The surface that this nanobody covered on D,D-heptose 1,7-bisphosphate phosphatase from Eubacteriales ran along one face of a helix, round the loop at its end and onto the neighbouring strand. It mixed exposed hydrophobic side chains with charged ones. The structures and binding effects described here were all computed, not observed.

Target sequence: MKVVFLDRDGTIIEDYPDEKWGEVKTPVFLNGAIHTLKRLRESNYEIIILTNQYIINQGIISLEQYYEFTRRLVNILLDNDIVLKDIFFCPHTKEEGCKCYKPKPGLFEQATLKYPNIDLDESLLVGDSFCDIELGNRVGIKTYGINIKSDQFEYIEIESLQKLTDLLDLKEINIK

Starting nanobody: EVQLVESGGGLVQAGGSLRLSCVASGITISDDVMAWYRQPPGNERDWVATIGRSKTLYADSVKGRFTVSRDNAKNTLYLQMNSLEPEDTATYYCWDIITNIWGQGTLVTVSS

Folding the sequences together gives this model.
């Protein structure tokens, strides 16, 4: 199966300063995000979210608050005919030294262990921070960075998730 | 501890019907996004259906034959399977994507 691995905050939905997350009850989708996710599903991409959620172990939100927010997110996507394949999250702070805090590959490895039939050559990774771009390079997947400038990593710079629709339109022409 | 327990599997003739149950304990599933998957013998798990708060989606192979429902008072997810075909033979699993909890599975065998 071909997969689009997505960061959550700043890629699919609005991001906030860490201290504000305790007040955020409902996800606010970025412009064009839902439309792009629909297009990805129509093009037979499975969608997997890989997200650092260190504010859980910092005590800014509880695990139950994370589940409630995630429940709302997944229900909004389902209401728009978008079935997620899976969600993997890291609750750890950087100082805890886990294996899953991006750019460490633990979240990606959890996904590939659970889904051994992922076709990495046909798969993509998209994120809005350096940890996502570095992860994509470490695991050898085609990587897109939203509004990121770097000369350290190989990636395609895009201005928003919606830019992927241009790529999907090109593939539809070539299928003919 | 959170558990999902499937039941209602068994042997059925082609054209028959079965109702599977998935009983949740340790969580309330009324607002959770829940899914049914099936694993045919020697194959990977295939998506069957997903139910959320207000919407249910089905795989094309089961549309019009299978129905997902939820009884909040019993904390139970159901899969009603009608017009069963030998290709529906599989172990059926329920899954909670929010908490990433799977059931143990229940085997459905459809004979011709």
């Amino acid at each position: 199966m071909k997969v689009v691995f997505l960061d959550r905050d700043g890629t699919i939905i609005e991001d906030y300063p860490d201290e504000k997350w305790g007040e955020v009850k409902t996800p606010v989708f970025l412009n064009g995000a839902i439309h792009t996710l629909k297009r990805l599903r129509e093009s037979n991409y499975e969608i997997i979210i890989l997200t650092n959620q260190y504010i859980i172990n910092q005590g800014i939100i509880s695990l139950e608050q994370y589940y409630e927010f995630t429940r709302r997110l997944v229900n909004i996507l389902l209401d728009n005919d978008i079935v997620l394949k899976d969600i993997f999250f890291c609750p750890h702070t950087k100082e805890e030294g886990c294996k899953c805090y991006k750019p460490k590959p633990g979240l990606f490895e959890q996904a590939t262990l659970k889904y051994p039939n992922i076709d990495l050559d046909e798969s993509l990774l998209v994120g809005d921070s350096f940890c996502d771009i570095e992860l994509g390079n470490r695991v050898g997947i085609k990587t897109y960075g939203i509004n990121i400038k770097s000369d350290q990593f190989e990636y395609i710079e895009i201005e928003s998730l919606q830019k992927l629709t241009d790529l999907l339109d090109l593939k539809e022409i070539n299928i003919k | 501890e959170v558990q999902l327990v499937e039941s209602g599997g068994g042997l059925v003739q082609a054209g028959g019907s079965l109702r599977l149950s998935c009983v949740a304990s340790g969580i309330t599933i009324s607002d959770d996004v829940m899914a049914w998957y099936r694993q045919p013998p020697g194959n990977e798990r295939d998506w069957v259906a997903t139910i959320g708060r207000s919407k249910t989606l089905y795989a094309d192979s089961v549309k019009g034959r299978f129905t997902v429902s939820r009884d909040n008072a019993k904390n139970t997810l159901y899969l009603q399977m009608n017009s069963l075909e030998p290709e529906d033979t599989a172990t059926y699993y329920c899954w909670d994507i929010i908490t990433n909890i799977w059931g143990q599975g229940t085997l459905v065998t459809v004979s011709s």

Numbering is sequential along each chain, not by an antibody scheme. At the start, the binder's CDR1 lay against the target's R71, V74 and N75, and CDR2 covered L78, D79 and D81. CDR3 reached from Y67 on the helix across to L84, D86 and K114. Each mutant was compared with the best design so far, the parent.

Once D32E/I97R was introduced, the predicted interaction stayed about the same. The binder's E32 kept the salt bridge to the target's R71, while R97 left L84 for I87 and a salt bridge with D86. The binder's D31 and V33 lost touch with N75, which may have offset the new charge pair.

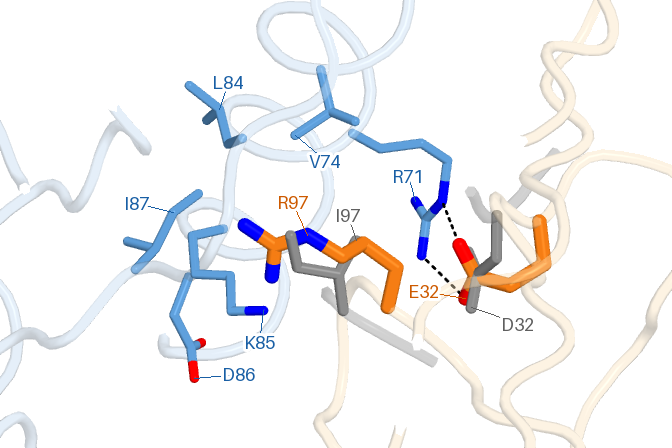
I97R and D32E near the target's R71, L84 and D86, with old side chains gray, new ones orange and target residues blue. The close-ups each come from a single predicted structure, whose polar contacts are dashed; the description keeps to bonds found in a majority of the models.

The D32A/V33I/I97Y mutant was predicted to bind less strongly. Alanine gave up the salt bridge to the target's R71. The binder's I33 reached R71, and Y97 met V74 and hydrogen-bonded to the L84 backbone, but its W95 and I98 slipped off D86 and V74 respectively. The larger side chains may have displaced their neighbours.

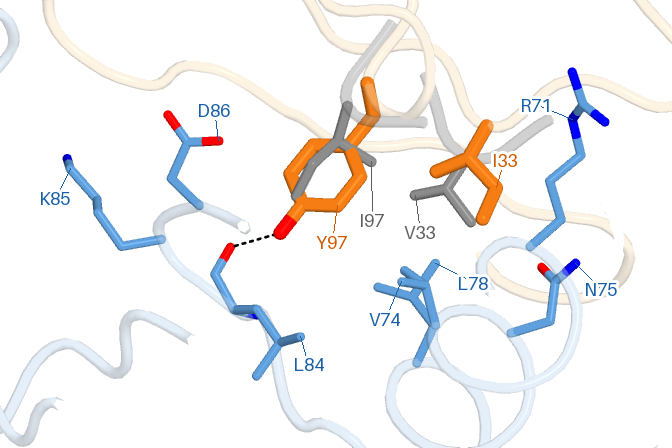
I97Y and V33I with the target's R71, V74, N75 and L84.

With G52M/K55R/I98M, binding was expected to fall far below the parent's. No reliable complex emerged, so there were no new contacts to read. The binder's G52 had sat close to the target's N75 and L78, where methionine might not fit, but the other changes also disturbed well-engaged positions.

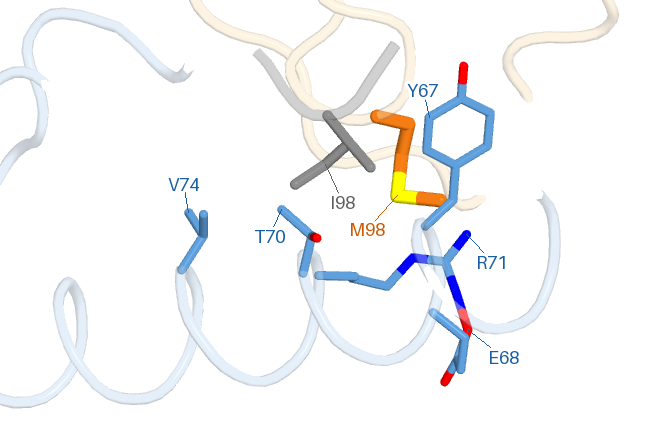
I98M beside the target's Y67, T70, R71 and V74.

For G52A/S54R/L57Y, the computed binding outlook was negative. The binder shifted on the target. Its R54 found no lasting partner where serine had hydrogen-bonded to the target's D79, and Y57 only grazed V83 where leucine had rested on L78 and D81. A52 stayed marginal, and V33 slid from V74 and N75 to L78.

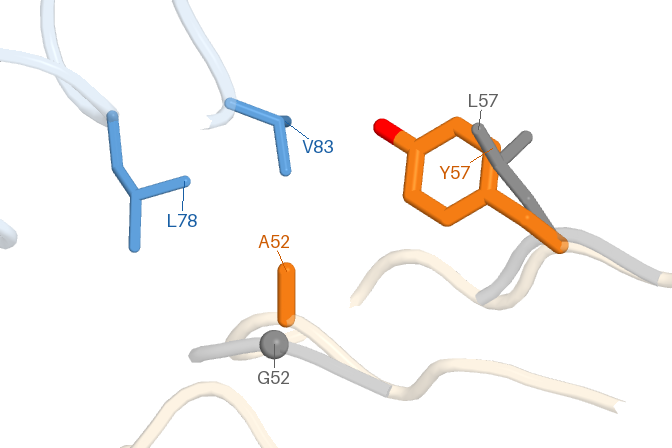
L57Y and G52A near the target's L78 and V83, with the old binder laid onto the new pose.

Binding-wise, K55E/N100Q was predicted to be impaired. The binder's K55 had formed a salt bridge with the target's D81 and a hydrogen bond to the D79 backbone. Glutamate lost both and put a negative charge beside these aspartates, a plausible penalty. Q100 exchanged a hydrogen bond to K114 for bonds to D86 and the I87 backbone.

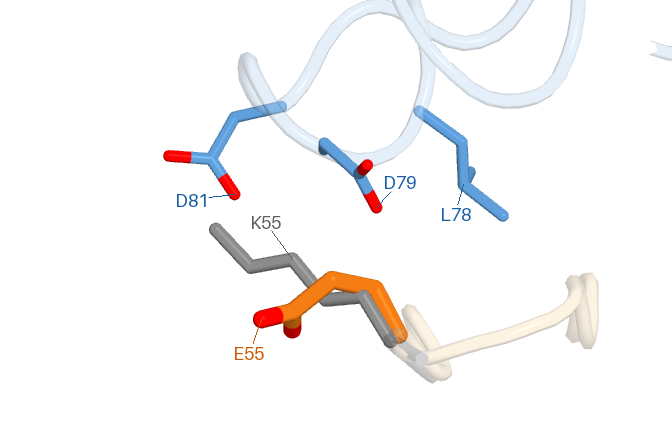
K55E with the target's L78, D79 and D81.

Once D31N/T99Y/N100L was in place, the modelled interaction persisted essentially unaltered. The binder's N31 kept its backbone hydrogen bond to the target's N75, and Y99 stayed on Y67 while adding a hydrogen bond to R71. L100 traded the bond to K114 for hydrophobic contact with I87 and F89, so this edge seemed to accept either chemistry.

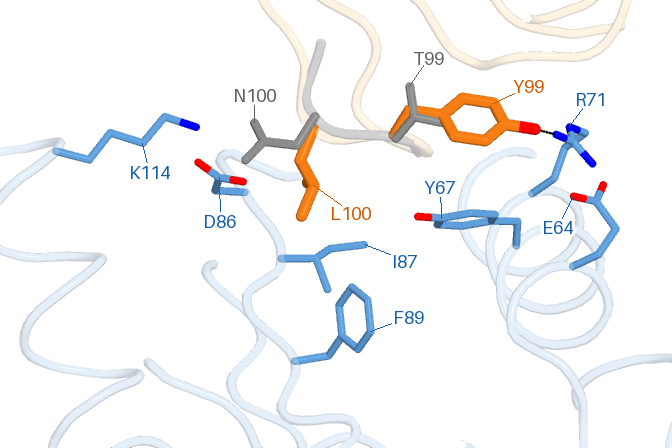
N100L and T99Y with the target's Y67, R71, I87, F89 and K114.

The D31G/I98V/T99S mutant was predicted to bind about as strongly as the parent. The binder's G31 still bonded to the target's N75, as a backbone interaction needs no side chain. V98 lost V74 but held Y67, T70 and R71, while S99 only brushed Y67. The binder's I97 picked up I87, perhaps compensating.

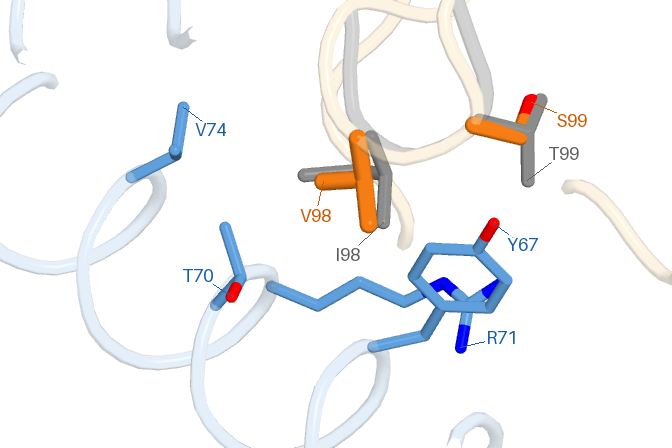
I98V and T99S against the target's Y67, T70, R71 and V74.

With V33W/I98P, binding was expected to drop steeply. The model could not place the binder with confidence. Both original side chains had lain against the target's helix at V74. Tryptophan may have been too large there, or proline may have distorted CDR3.

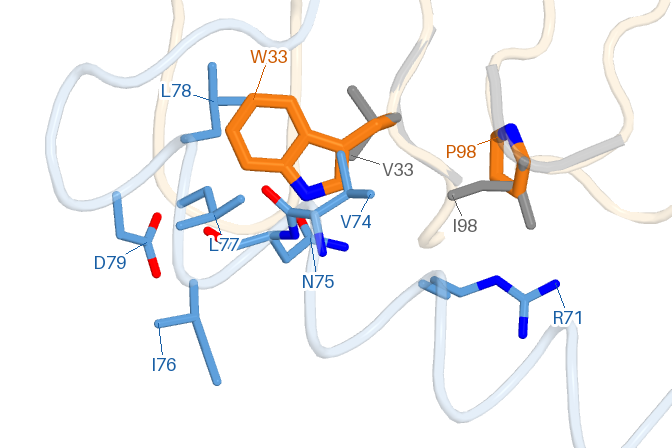
I98P and V33W laid onto the parent's pose, near the target's R71, V74, N75 and L78.

The modelled outlook for R53N/L57I/I98V was roughly neutral. The binder's N53 kept the backbone hydrogen bond to the target's N75 and nestled against that residue. I57 preserved leucine's contacts and added V83, while V98 again fell short of V74. These were small adjustments to the same interface.

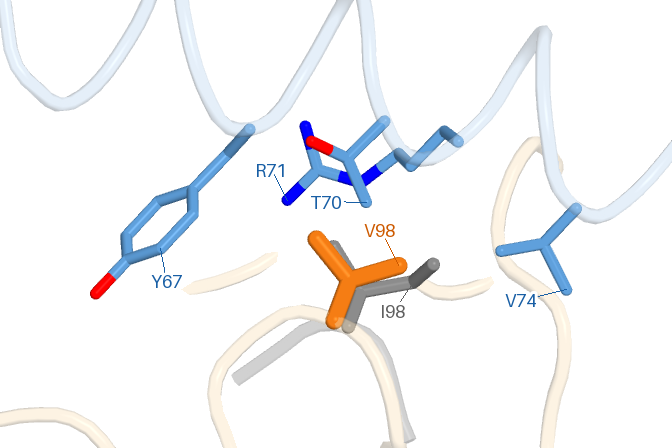
I98V facing the target's Y67, T70, R71 and V74.

K55P/I98V was predicted to be severely impaired. The binder's P55 touched only the target's L78, losing lysine's bonds to D79 and D81, and the neighbouring S54 also let go of D79. V98 behaved as before. Since it had appeared in two neutral mutants, proline was the likelier cause.

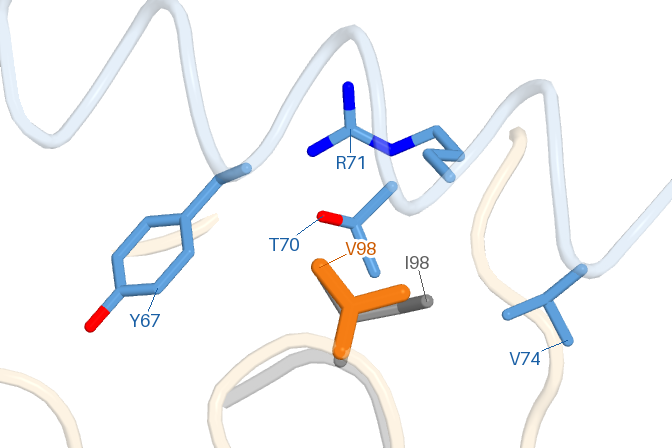
I98V and the target's helix residues Y67, T70, R71 and V74.

Once K55W/I97W was introduced, the computed interaction weakened drastically. No trustworthy arrangement was found. Tryptophan could not have reproduced the binder's K55 salt bridge to the target's D81, and it may have been too bulky where I97 had met L84, but the two effects could not be separated.

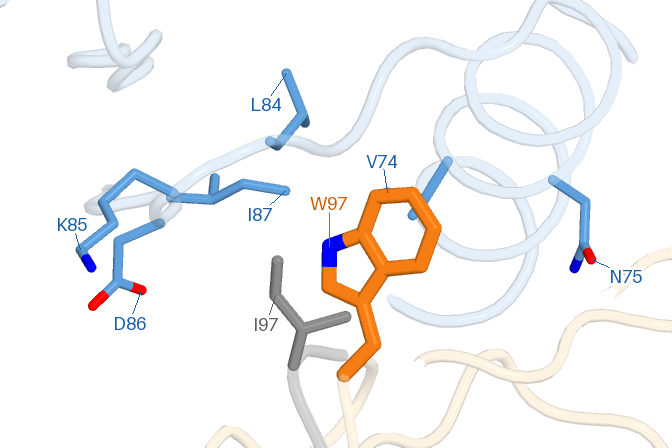
I97W laid onto the parent's pose, near the target's V74, L84, D86 and I87.

The V33I/S54R/T99I mutant was predicted to bind more strongly, and it became the parent. The binder's I33 extended valine's contact with the target's V74 and N75 to R71 and L78. R54 replaced a hydrogen bond to D79 with a salt bridge, and I99 stayed on Y67, although the binder's D31 lost its bond to N75. V33I and S54R had each appeared in a poorer mutant, so any benefit apparently depended on the accompanying changes.

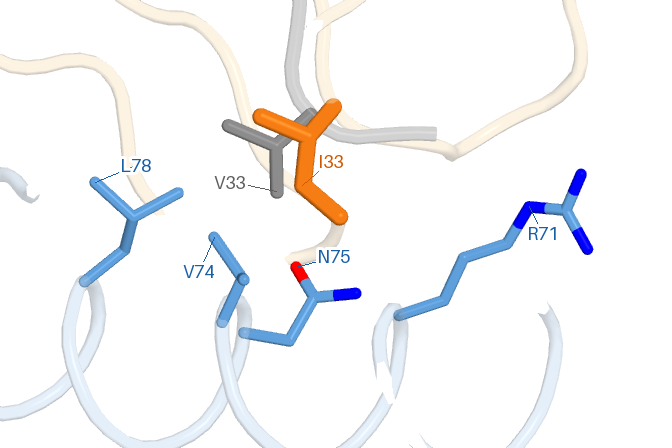
V33I with the target's R71, V74, N75 and L78.

With L57H/I97F added, binding was expected to increase over that parent, and this mutant was carried forward. The binder's H57 kept leucine's contacts with the target's L78, D81 and V83 and added a hydrogen bond to the L78 backbone. Where I97 had only skimmed the target, F97 lay across V74 and the stretch from L84 to I87, though I33 withdrew from R71 and N75. Phenylalanine plausibly filled the space between helix and strand, but either change could have supplied the gain.

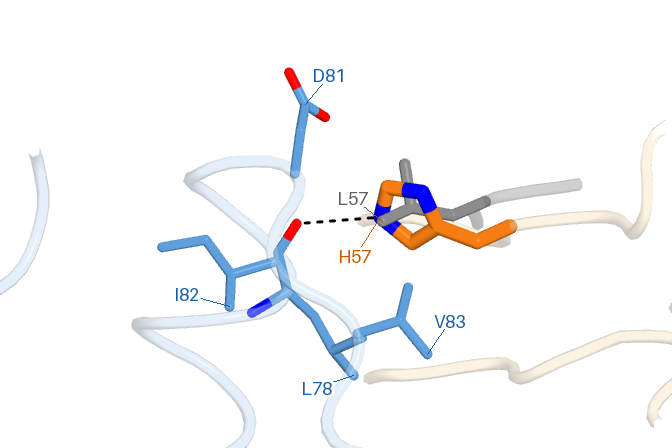
L57H beside the target's L78, D81 and V83.

For D32Y/K55N/W95Y, the predicted outlook was negative. The binder's Y32 still leaned on the target's R71 but could form no salt bridge. N55 gave up D79 and D81 for a hydrogen bond to the L78 backbone, and Y95 left D86 to hover near K114. Losing charge pairs at both ends of the helix face may have explained the decline.

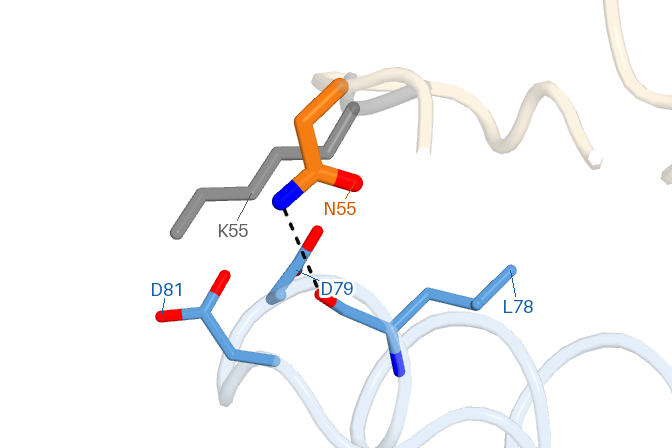
K55N with the target's L78, D79 and D81.

Binding-wise, I33V/T50L/I98Y was predicted to be badly impaired. The complex could not be modelled reliably. Valine at binder position 33 had been accommodated earlier, so suspicion fell on leucine crowding the target's L78 or tyrosine crowding the helix around T70 and R71.

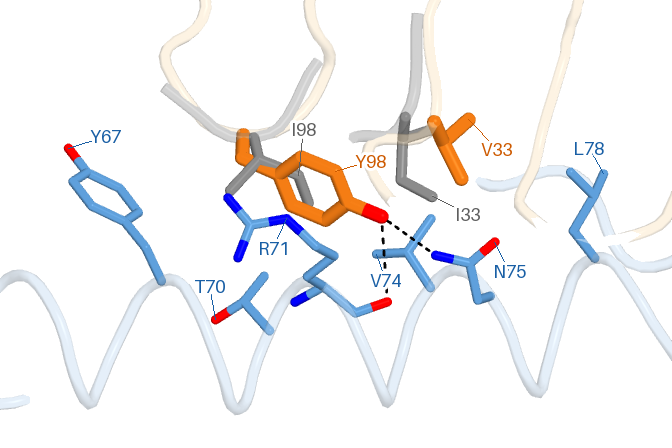
I98Y and I33V near the target's Y67, T70, R71, V74 and L78.

Once S30R/D32A/R53D was introduced, the predicted interaction held roughly level. The binder's position 30 still had no steady partner, and A32 lost the target's R71. D53 kept the backbone bond to N75 and added another hydrogen bond to it, while I33 moved from L78 back to R71 and N75. The R71 salt bridge therefore looked dispensable, at least in this combination.

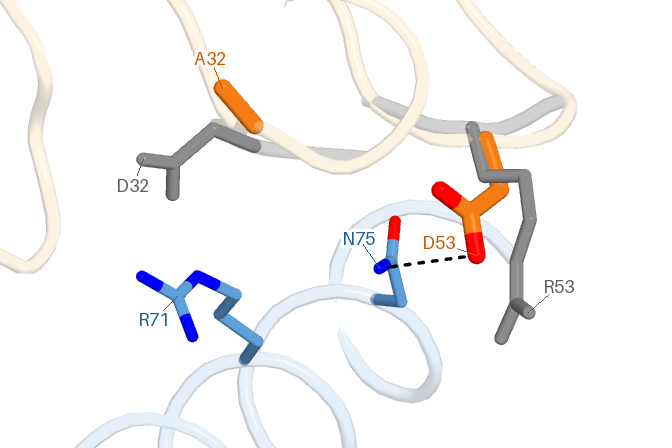
R53D and D32A with the target's R71 and N75.

The H57F/I98F mutant was expected to bind far less strongly. It gave no dependable pose. Phenylalanine could not have made the hydrogen bond from the binder's H57 to the target's L78, and a ring at position 98 may again have been too large for the helix face.

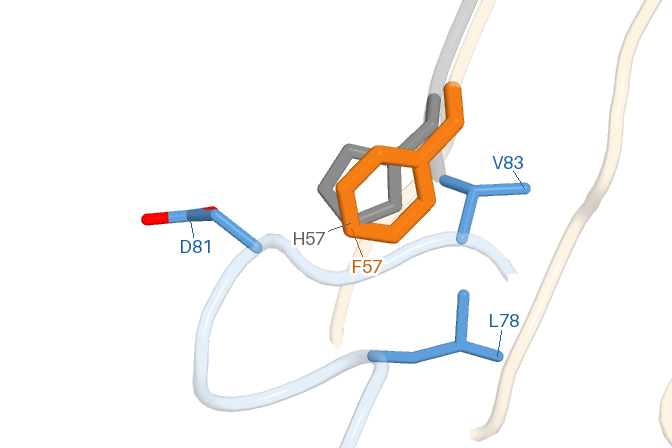
H57F near the target's L78, D81 and V83.

The best design overall carried V33I/S54R/L57H/I97F/T99I. It was predicted to bind better than the start and had a confidently modelled interface, in which its R54 rested against the target's D79 without the earlier salt bridge.

Final nanobody: EVQLVESGGGLVQAGGSLRLSCVASGITISDDIMAWYRQPPGNERDWVATIGRRKTHYADSVKGRFTVSRDNAKNTLYLQMNSLEPEDTATYYCWDFIINIWGQGTLVTVSS

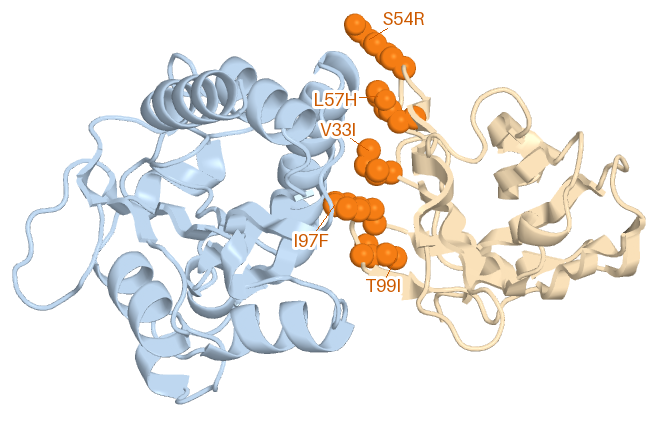
The final complex, with the target pale blue, the binder pale orange and side chains that differ from the start as orange spheres.

The predictions favored a hydrophobic centre of well-matched size. That meant binder I33 over the target's V74 and L78, F97 between V74 and the L84 to I87 stretch, and isoleucine or valine at 98 against Y67, T70 and R71. At the acidic end of the helix they favored K55 facing the target's D79 and D81, since every mutant that replaced it fared worse, even with arginine. Beside it they favored H57, which both covered the target's L78 and bonded to its backbone, with R54 near D79. Binder positions 30 to 32, 53, 99 and 100 were more forgiving.

The choices to avoid were tryptophan at 33, tyrosine or tryptophan at 97, methionine, proline or an aromatic ring at 98, phenylalanine or tyrosine at 57, and any enlargement of G52. All of these were tried alongside other changes, so the predictions argued against them without establishing the cost of any one alone.